The target is a YhbY family RNA-binding protein from a Betaproteobacteria bacterium.

Target sequence: MSAISPAERRALKARAQALDPVVLIGHDGLTAAVVAEIERALAAHELIKVRAGGMAREARALAMAEICERTGAAPVHSIGKVLLLWKENPQKREAERRRARALAAPIRSERPGSRSSSPPRGSAPRPGRRRTSR

Starting nanobody, numbered sequentially along the chain: QVQLQESGGGLVQAGGSLRLSCAASGRISRVALLGWYRQAPGKERELVATIARFQPPEYADSVRGRFTIARDNAKNTVYLQMNSLNPEDTAVYYCNAMYLRLRSSSVADYWGQGTQVTVSS

The two are predicted to dock like this:
């Protein structure tokens, strides 16, 4: 987990105003499945809102601490029943930079990844072939 | 099971200082919410200070600037430094630890037996 500066915190809070929550903590609480969902959302978006609507204030404070401990996210802010979390994903940023360079380049090598140019279909025999009635 | 044991209370003159300690036996989660509460005779128990991991400490307005809560994870202990004490701080002080029950969103909590602080004028 990395600490964030007051200036970073203010910027993140401003960015977050337009976000909708992407994870809900339901009546079953902060389960392993919910934590995994939070990790996926952090990897995809870096800055997320998690809704903890069924929790009292103390439980929400405890949930924030538990999430940050388990995921490595930084706590940004807590507004009512919504938890705001940040986790930088350097791999996502590197991938975005590579894509931007590729879009700016006039020619790209056509070396196919073998997977991306495979036509669909391994052929399994299909039910309902019309060759003969069986 | 968690057991909490307070120590450090006693009699002190107004303007003096005391340091309370709360030692935990048993396993305390690194992310537990730890706190101090107090109860004066004839009054309800009230929050004094809390500390949670990744969050700044919180204090009751009546003690802000005079009291400091701190946690020592290596010693499994939480402290309350009390400075500039006045007679209105006279109370039994209780240590509290709260945990989130992960499957139910409910809170489990544990209390110490309390330590008396008496501030004479």
């Amino acid at each position: 987990m990395s600490a964030i500066s007051p200036a970073e915190r203010r910027a993140l809070k401003a960015r977050a105003q337009a976000l909708d929550p992407v994870v809900l903590i339901g009546h079953d609480g902060l389960t392993a499945a919910v934590v995994a969902e939070i990790e996926r959302a952090l990897a995809a978006h870096e800055l997320i809102k998690v809704r903890a609507g069924g929790m009292a204030r103390e439980a929400r404070a405890l949930a924030m601490a538990e999430i940050c401990e388990r995921t490595g996210a930084a706590p940004v802010h807590s507004i009512g029943k919504v938890l705001l979390l940040w986790k930088e994903n350097p791999q996502k940023r590197e991938a975005e930079r590579r894509r931007a360079r590729a879009l700016a380049a006039p020619i790209r090598s056509e070396r196919p990844g073998s997977r991306s140019s495979s036509p669909p279909r391994g052929s399994a025999p299909r039910p309902g072939r019309r060759r003969t009635s069986r | 099971q968690v057991q909490l044991q307070e120590s450090g209370g006693g009699l002190v003159q107004a303007g003096g200082s005391l340091r309370l300690s709360c030692a935990a036996s048993g396993r305390i989660s690194r992310v537990a919410l730890l706190g101090w509460y107090r109860q004066a005779p004839g009054k309800e128990r009230e929050l004094v200070a809390t500390i949670a991991r990744f969050q700044p400490p919180e204090y009751a307005d009546s003690v802000r600037g005079r009291f400091t809560i701190a946690r020592d994870n290596a010693k499994n202990t939480v402290y309350l430094q009390m400075n500039s004490l006045n007679p209105e701080d006279t109370a039994v002080y209780y240590c509290n630890a709260m945990y989130l029950r992960l499957r139910s969103s409910s809170v489990a909590d544990y209390w110490g037996q309390g330590t008396q602080v008496t501030v004479s004028s």

None of these binders was made or tested, so all structures and binding effects are predictions.

## Trial 1: Phe54Asp

The binder's Phe54, in CDR2, rested against target Met1, Ala65, Cys68, Glu69 and Pro75. Checked in silico, Phe54Asp looked like a major downgrade. No reliable pose emerged, probably because a small, charged side chain could not cover this largely nonpolar patch and would repel target Glu69.

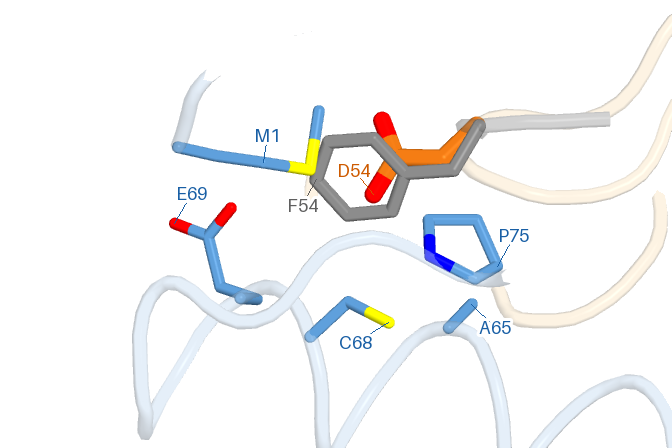
Phe54Asp overlaid on the parent pose near target Ala65, Cys68, Glu69 and Pro75, with the old side chain gray, the new one orange and target residues blue. In every panel, a dashed line is a polar contact in that particular model; some don't hold up in repeat predictions, and the text doesn't count them.

## Trial 2: Leu33Phe

Leu33, in the binder's CDR1, touched Glu58 and Leu62 on a target helix. The prediction was that Leu33Phe strongly disfavored complex formation. The binder had no dependable placement, suggesting too little room for a rigid ring.

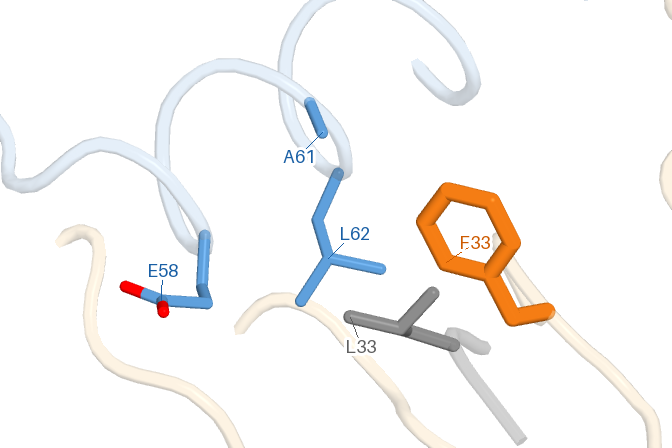
Leu33Phe beside target Glu58, Ala61 and Leu62.

## Trial 3: Leu100Gln

The binder's Leu100, in CDR3, nestled among target Leu30, Met55, Ala59, Leu62 and Ala63. On this prediction, Leu100Gln would make binding much weaker. The pose became uncertain, plausibly because an amide would shed water here without finding hydrogen-bond partners.

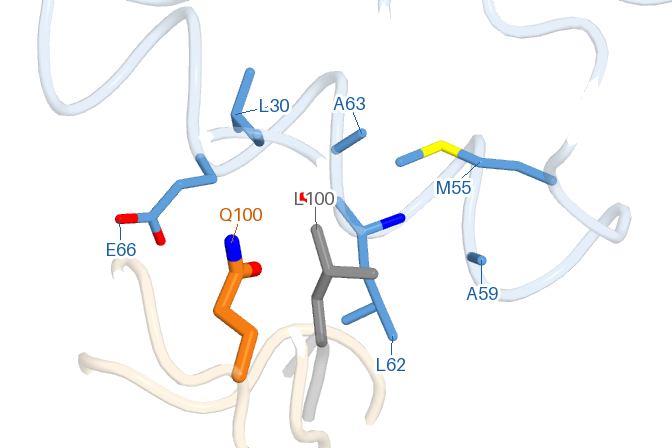
Leu100Gln overlaid on the parent pose among target Leu30, Met55, Ala59, Leu62 and Ala63.

## Trial 4: Arg30Ser/Phe54Met/Tyr99Arg/Val107Ser

Binder Arg30 formed a salt bridge with target Glu69, and Phe54 covered its nonpolar patch. Tyr99 grazed target Leu62, while Val107 leaned on Ala59 and Leu62. In silico, the combination looked far worse, with no convincing pose. Lost hydrophobic packing may have contributed, but no single mutation could be blamed.

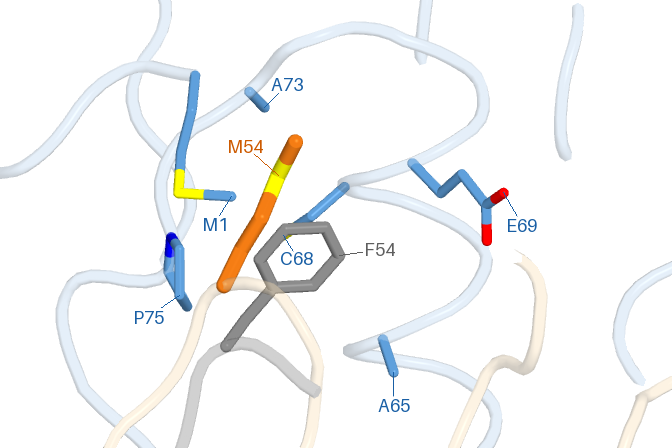
Phe54Met near target Ala65, Cys68, Glu69 and Pro75.

## Trial 5: Leu33Trp/Arg53Gly/Glu58Lys/Leu102Arg

Binder Leu33 sat against the helix, while Arg53 and Glu58 formed salt bridges with target Glu69 and Arg57, respectively. Binder Leu102 touched target Glu66 and shared a backbone hydrogen bond with Leu30. As modelled, the set heavily disfavored complex formation, leaving no trustworthy pose. Crowding at position 33 and lost charge pairs were both possible causes.

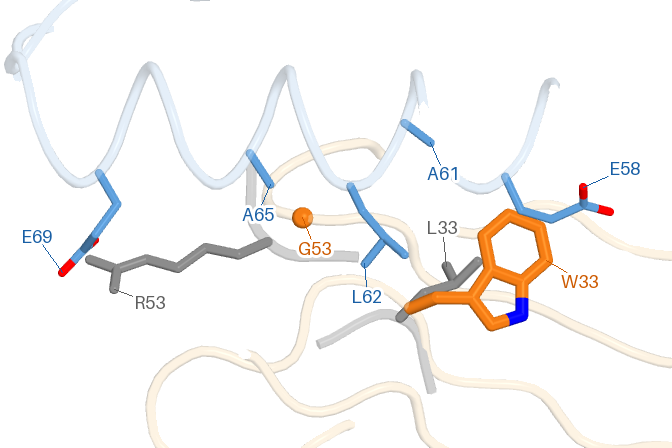
Leu33Trp and Arg53Gly overlaid on the parent pose near target Glu58, Leu62 and Glu69.

## Trial 6: Tyr99Thr

The binder's Tyr99, in CDR3, only brushed target Leu62. Tyr99Thr was predicted to strengthen binding and joined the parent sequence.

Threonine brushed Leu62 just as lightly. Elsewhere, binder Leu33 lost its target contacts and Gln55 lost a hydrogen bond to the backbone of target Ala61. The contacts did not explain the gain, though threonine may have suited the loop's shape.

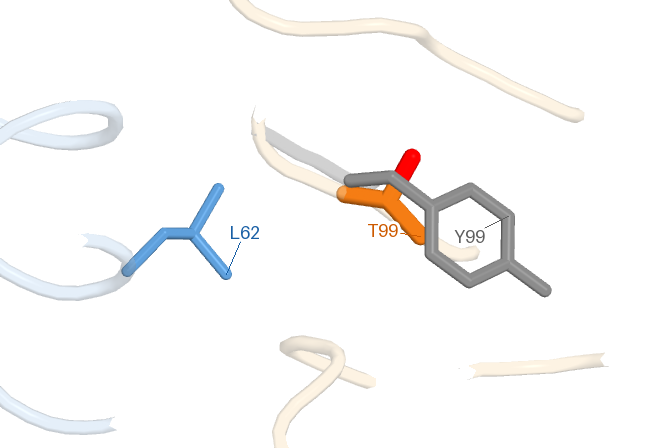
Tyr99Thr beside target Leu62.

## Trial 7: Arg103His

Binder Arg103, in CDR3, skimmed the target loop at His27, Asp28 and Gly29. Computationally, Arg103His looked like a wash and was not kept. Histidine retained only a faint touch on Asp28, suggesting that arginine's charge had contributed little.

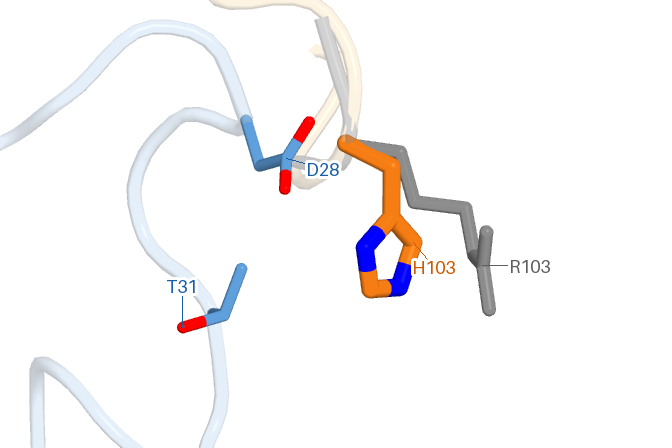
Arg103His near target Asp28 and Thr31.

## Trial 8: Arg30Ala/Phe54Tyr/Leu100Gly/Leu102Val

Binder Arg30 paired with target Glu69, Phe54 lay nearby, Leu100 contacted Ala59, Leu62 and Ala63, and Leu102 bridged Leu30 and Glu66. These mutations were predicted to disfavor complex formation severely, and no pose was reliable. Glycine would leave a hydrophobic gap at position 100, although that effect was not isolated.

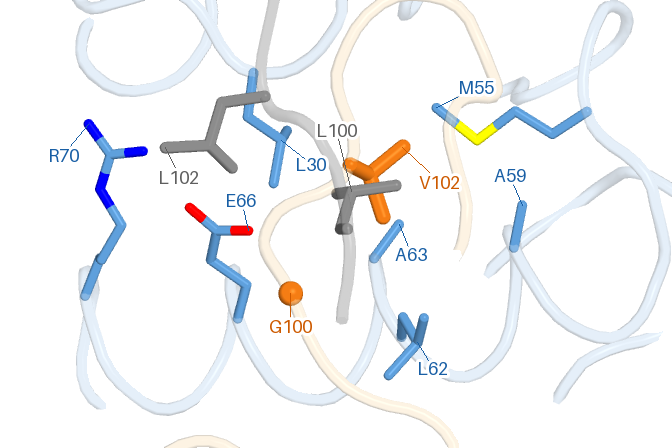
Leu100Gly and Leu102Val near target Leu30, Ala59, Leu62, Ala63 and Glu66.

## Trial 9: Arg53Tyr

Arg53, in the binder's CDR2, held a salt bridge to target Glu69. On this prediction, Arg53Tyr would weaken binding. Tyrosine merely grazed target Met1 and Glu69, apparently a poor substitute for a complementary charge.

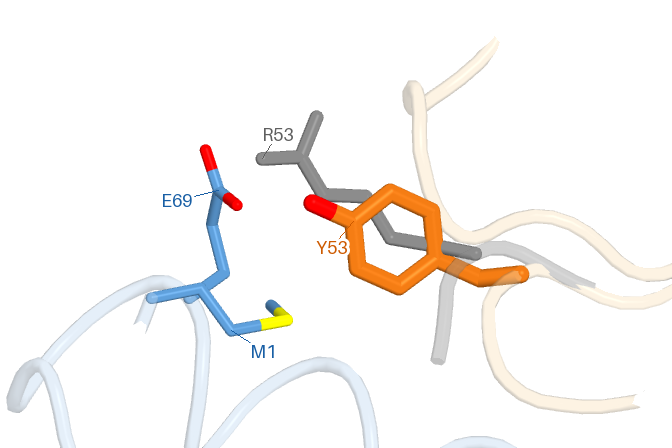
Arg53Tyr near target Met1 and Glu69.

## Trial 10: Ser105Leu

Binder Ser105, in CDR3, by now contacted only target Met55. Checked in silico, Ser105Leu looked like an upgrade and entered the parent sequence. Leucine kept Met55 and also reached target Ile25 and Gly29, probably burying nonpolar loop surface that serine was too small to cover.

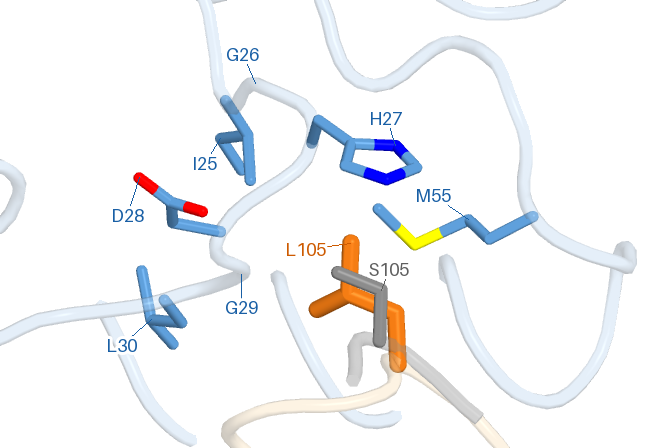
Ser105Leu beside target Ile25, Gly29 and Met55.

## Trial 11: Glu58Arg

The binder's Glu58, in CDR2, no longer had a stable partner on the target. In the model, Glu58Arg left complex formation essentially unaffected, and the parent sequence stayed. Arginine found no partner either, which likely explained why reversing the charge mattered so little. Binder Phe54 lost contact with target Glu69 at no evident cost.

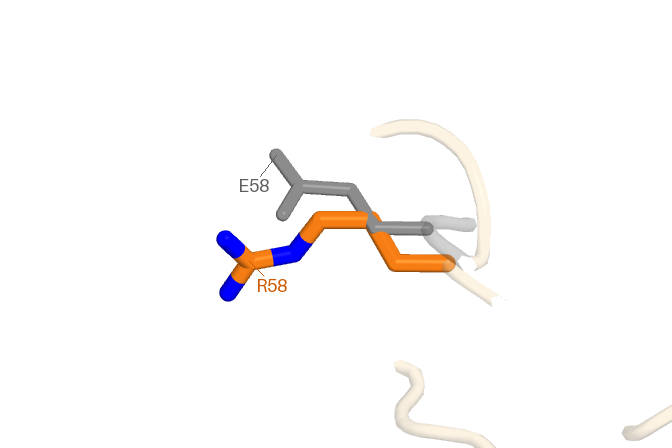
Glu58Arg on the binder, with no target residue close enough to draw.

## Trial 12: Gln55Ser

Binder Gln55, also in CDR2, had no lasting target contact at this stage. Predicted binding was about the same with Gln55Ser, which was not adopted. Serine made no lasting contact either, consistent with a position at the interface's edge.

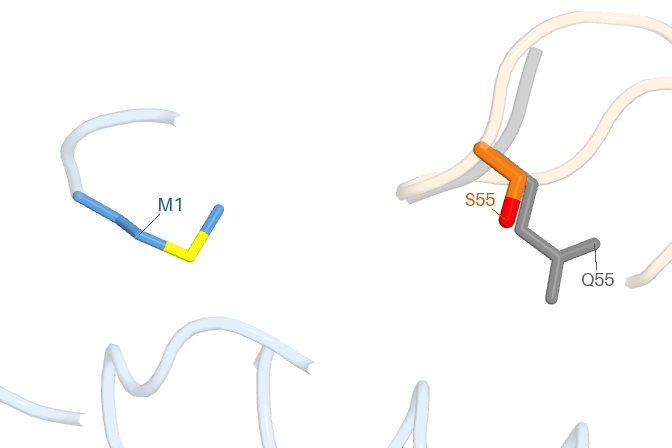
Gln55Ser near target Met1.

## Trial 13: Ser29Val/Phe54Val/Thr99Tyr/Leu100Phe

Binder Ser29 and Thr99 lightly touched target Glu66 and Leu62, respectively, while Phe54 and Leu100 occupied their hydrophobic patches. In silico, this set looked like a steep downgrade, without a credible pose. It undid the earlier Tyr99Thr gain and reshaped both hydrophobic anchors, so several causes were plausible.

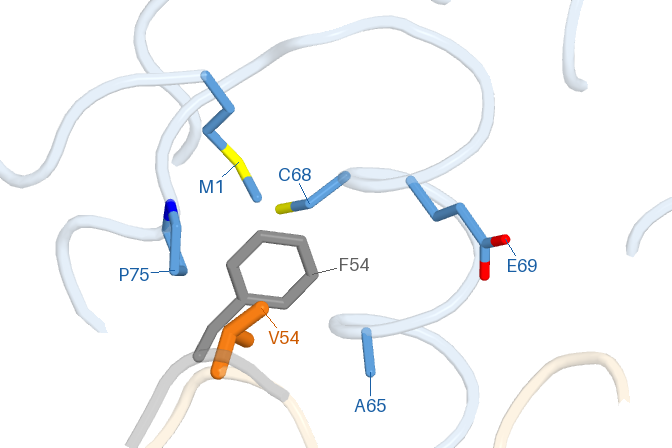
Phe54Val near target Ala65, Cys68, Glu69 and Pro75.

## Trial 14: Leu100Val

Binder Leu100 lay against target Ala59, Leu62 and Ala63. By the prediction, Leu100Val disfavored complex formation, though less than glutamine had.

Valine kept Ala59 and Leu62 but missed Ala63. Binder Leu105 also lost target Ile25, and Val107 lost Leu62. The site seemed to need leucine's reach and shape as well as its hydrophobicity.

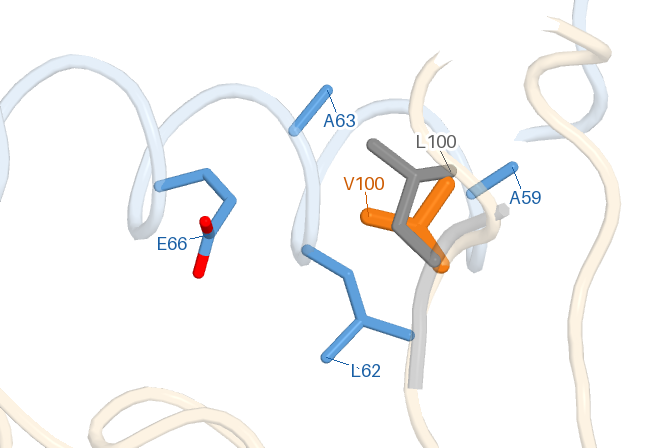
Leu100Val beside target Ala59, Leu62 and Ala63.

## Trial 15: Arg103Tyr

Binder Arg103 still hovered at target His27, Asp28 and Gly29. On this prediction, Arg103Tyr would make binding weaker.

Tyrosine settled against target Thr31. Binder Leu105 gained target His27 and Gly54, and Leu100 traded Leu62 for Leu30. However, binder Leu102 lost both its packing and its backbone hydrogen bond with target Leu30. Since histidine had been tolerated, the larger ring may have shifted CDR3 at a cost the new contacts could not repay.

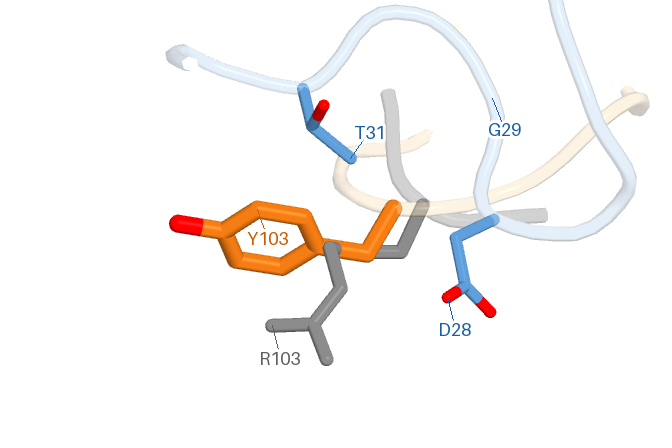
Arg103Tyr near target Asp28, Gly29 and Thr31.

## Trial 16: Arg30Ser/Val31Thr/Glu58Arg/Met98Lys

In CDR1, binder Arg30 paired with target Glu69, and Val31 touched Ala65, Glu66 and Glu69. Binder Glu58 had no steady partner, and Met98, in CDR3, grazed target Leu62. The combination looked like an upgrade in silico, and all its mutations were kept.

Ser30 replaced the salt bridge with a hydrogen bond to Glu69. Thr31 preserved valine's packing and added a hydrogen bond to Glu66. Lys98 lay against target Glu58 and formed a salt bridge with it, while binder Leu105 gained target Leu30.

Binder Arg58 still lacked a partner and had been neutral alone. The gain therefore probably came from better polar matching to the helix's glutamates, though no one mutation could be credited.

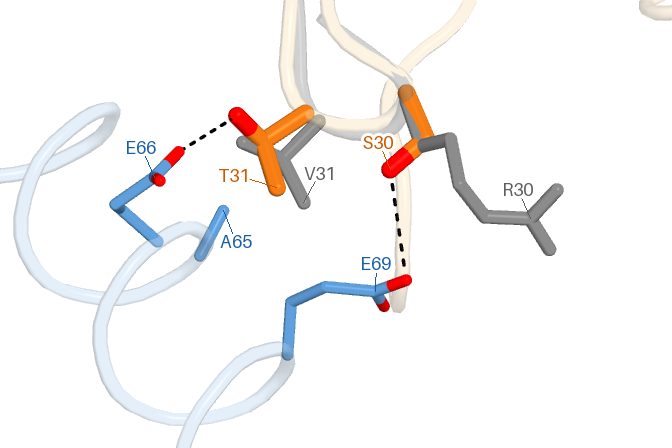
Arg30Ser and Val31Thr beside target Ala65, Glu66 and Glu69.

## What the predictions favor

The best design carried Arg30Ser/Val31Thr/Glu58Arg/Met98Lys/Tyr99Thr/Ser105Leu. It had a confidently modelled interface and was predicted to bind far better than the starting nanobody.

Final sequence: QVQLQESGGGLVQAGGSLRLSCAASGRISSTALLGWYRQAPGKERELVATIARFQPPRYADSVRGRFTIARDNAKNTVYLQMNSLNPEDTAVYYCNAKTLRLRSLSVADYWGQGTQVTVSS

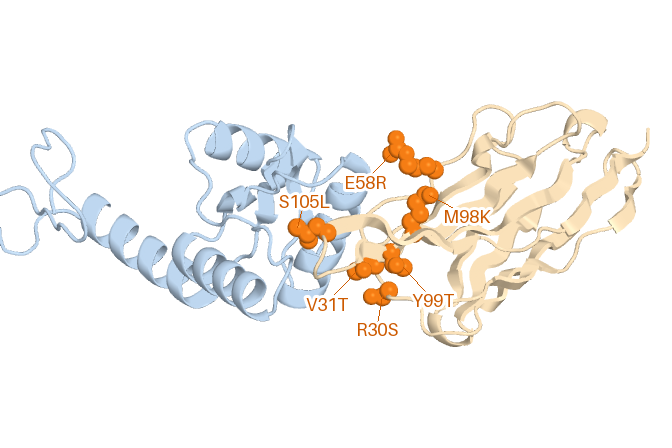
The final complex, with the target pale blue, the binder pale orange and side chains that differ from the start shown as orange spheres.

The predictions favored well-fitted hydrophobic side chains on the binder: Phe54 over target Ala65, Cys68 and Pro75, Leu100 and Val107 around Ala59 and Leu62, and Leu105 against Ile25, Leu30 and Met55. Binder Leu102 added a backbone hydrogen bond to target Leu30.

The target's glutamates were best met by positive charges or hydroxyls: binder Arg53 and Ser30 at Glu69, Thr31 at Glu66, and Lys98 at Glu58. Threonine beat tyrosine at binder position 99, while positions 55 and 58 tolerated the single mutations tried.

The changes to avoid, on these predictions, were a charge at binder position 54, a polar or shorter residue at 100, an aromatic ring at 33, tyrosine at 103, and loss of the Arg53 salt bridge.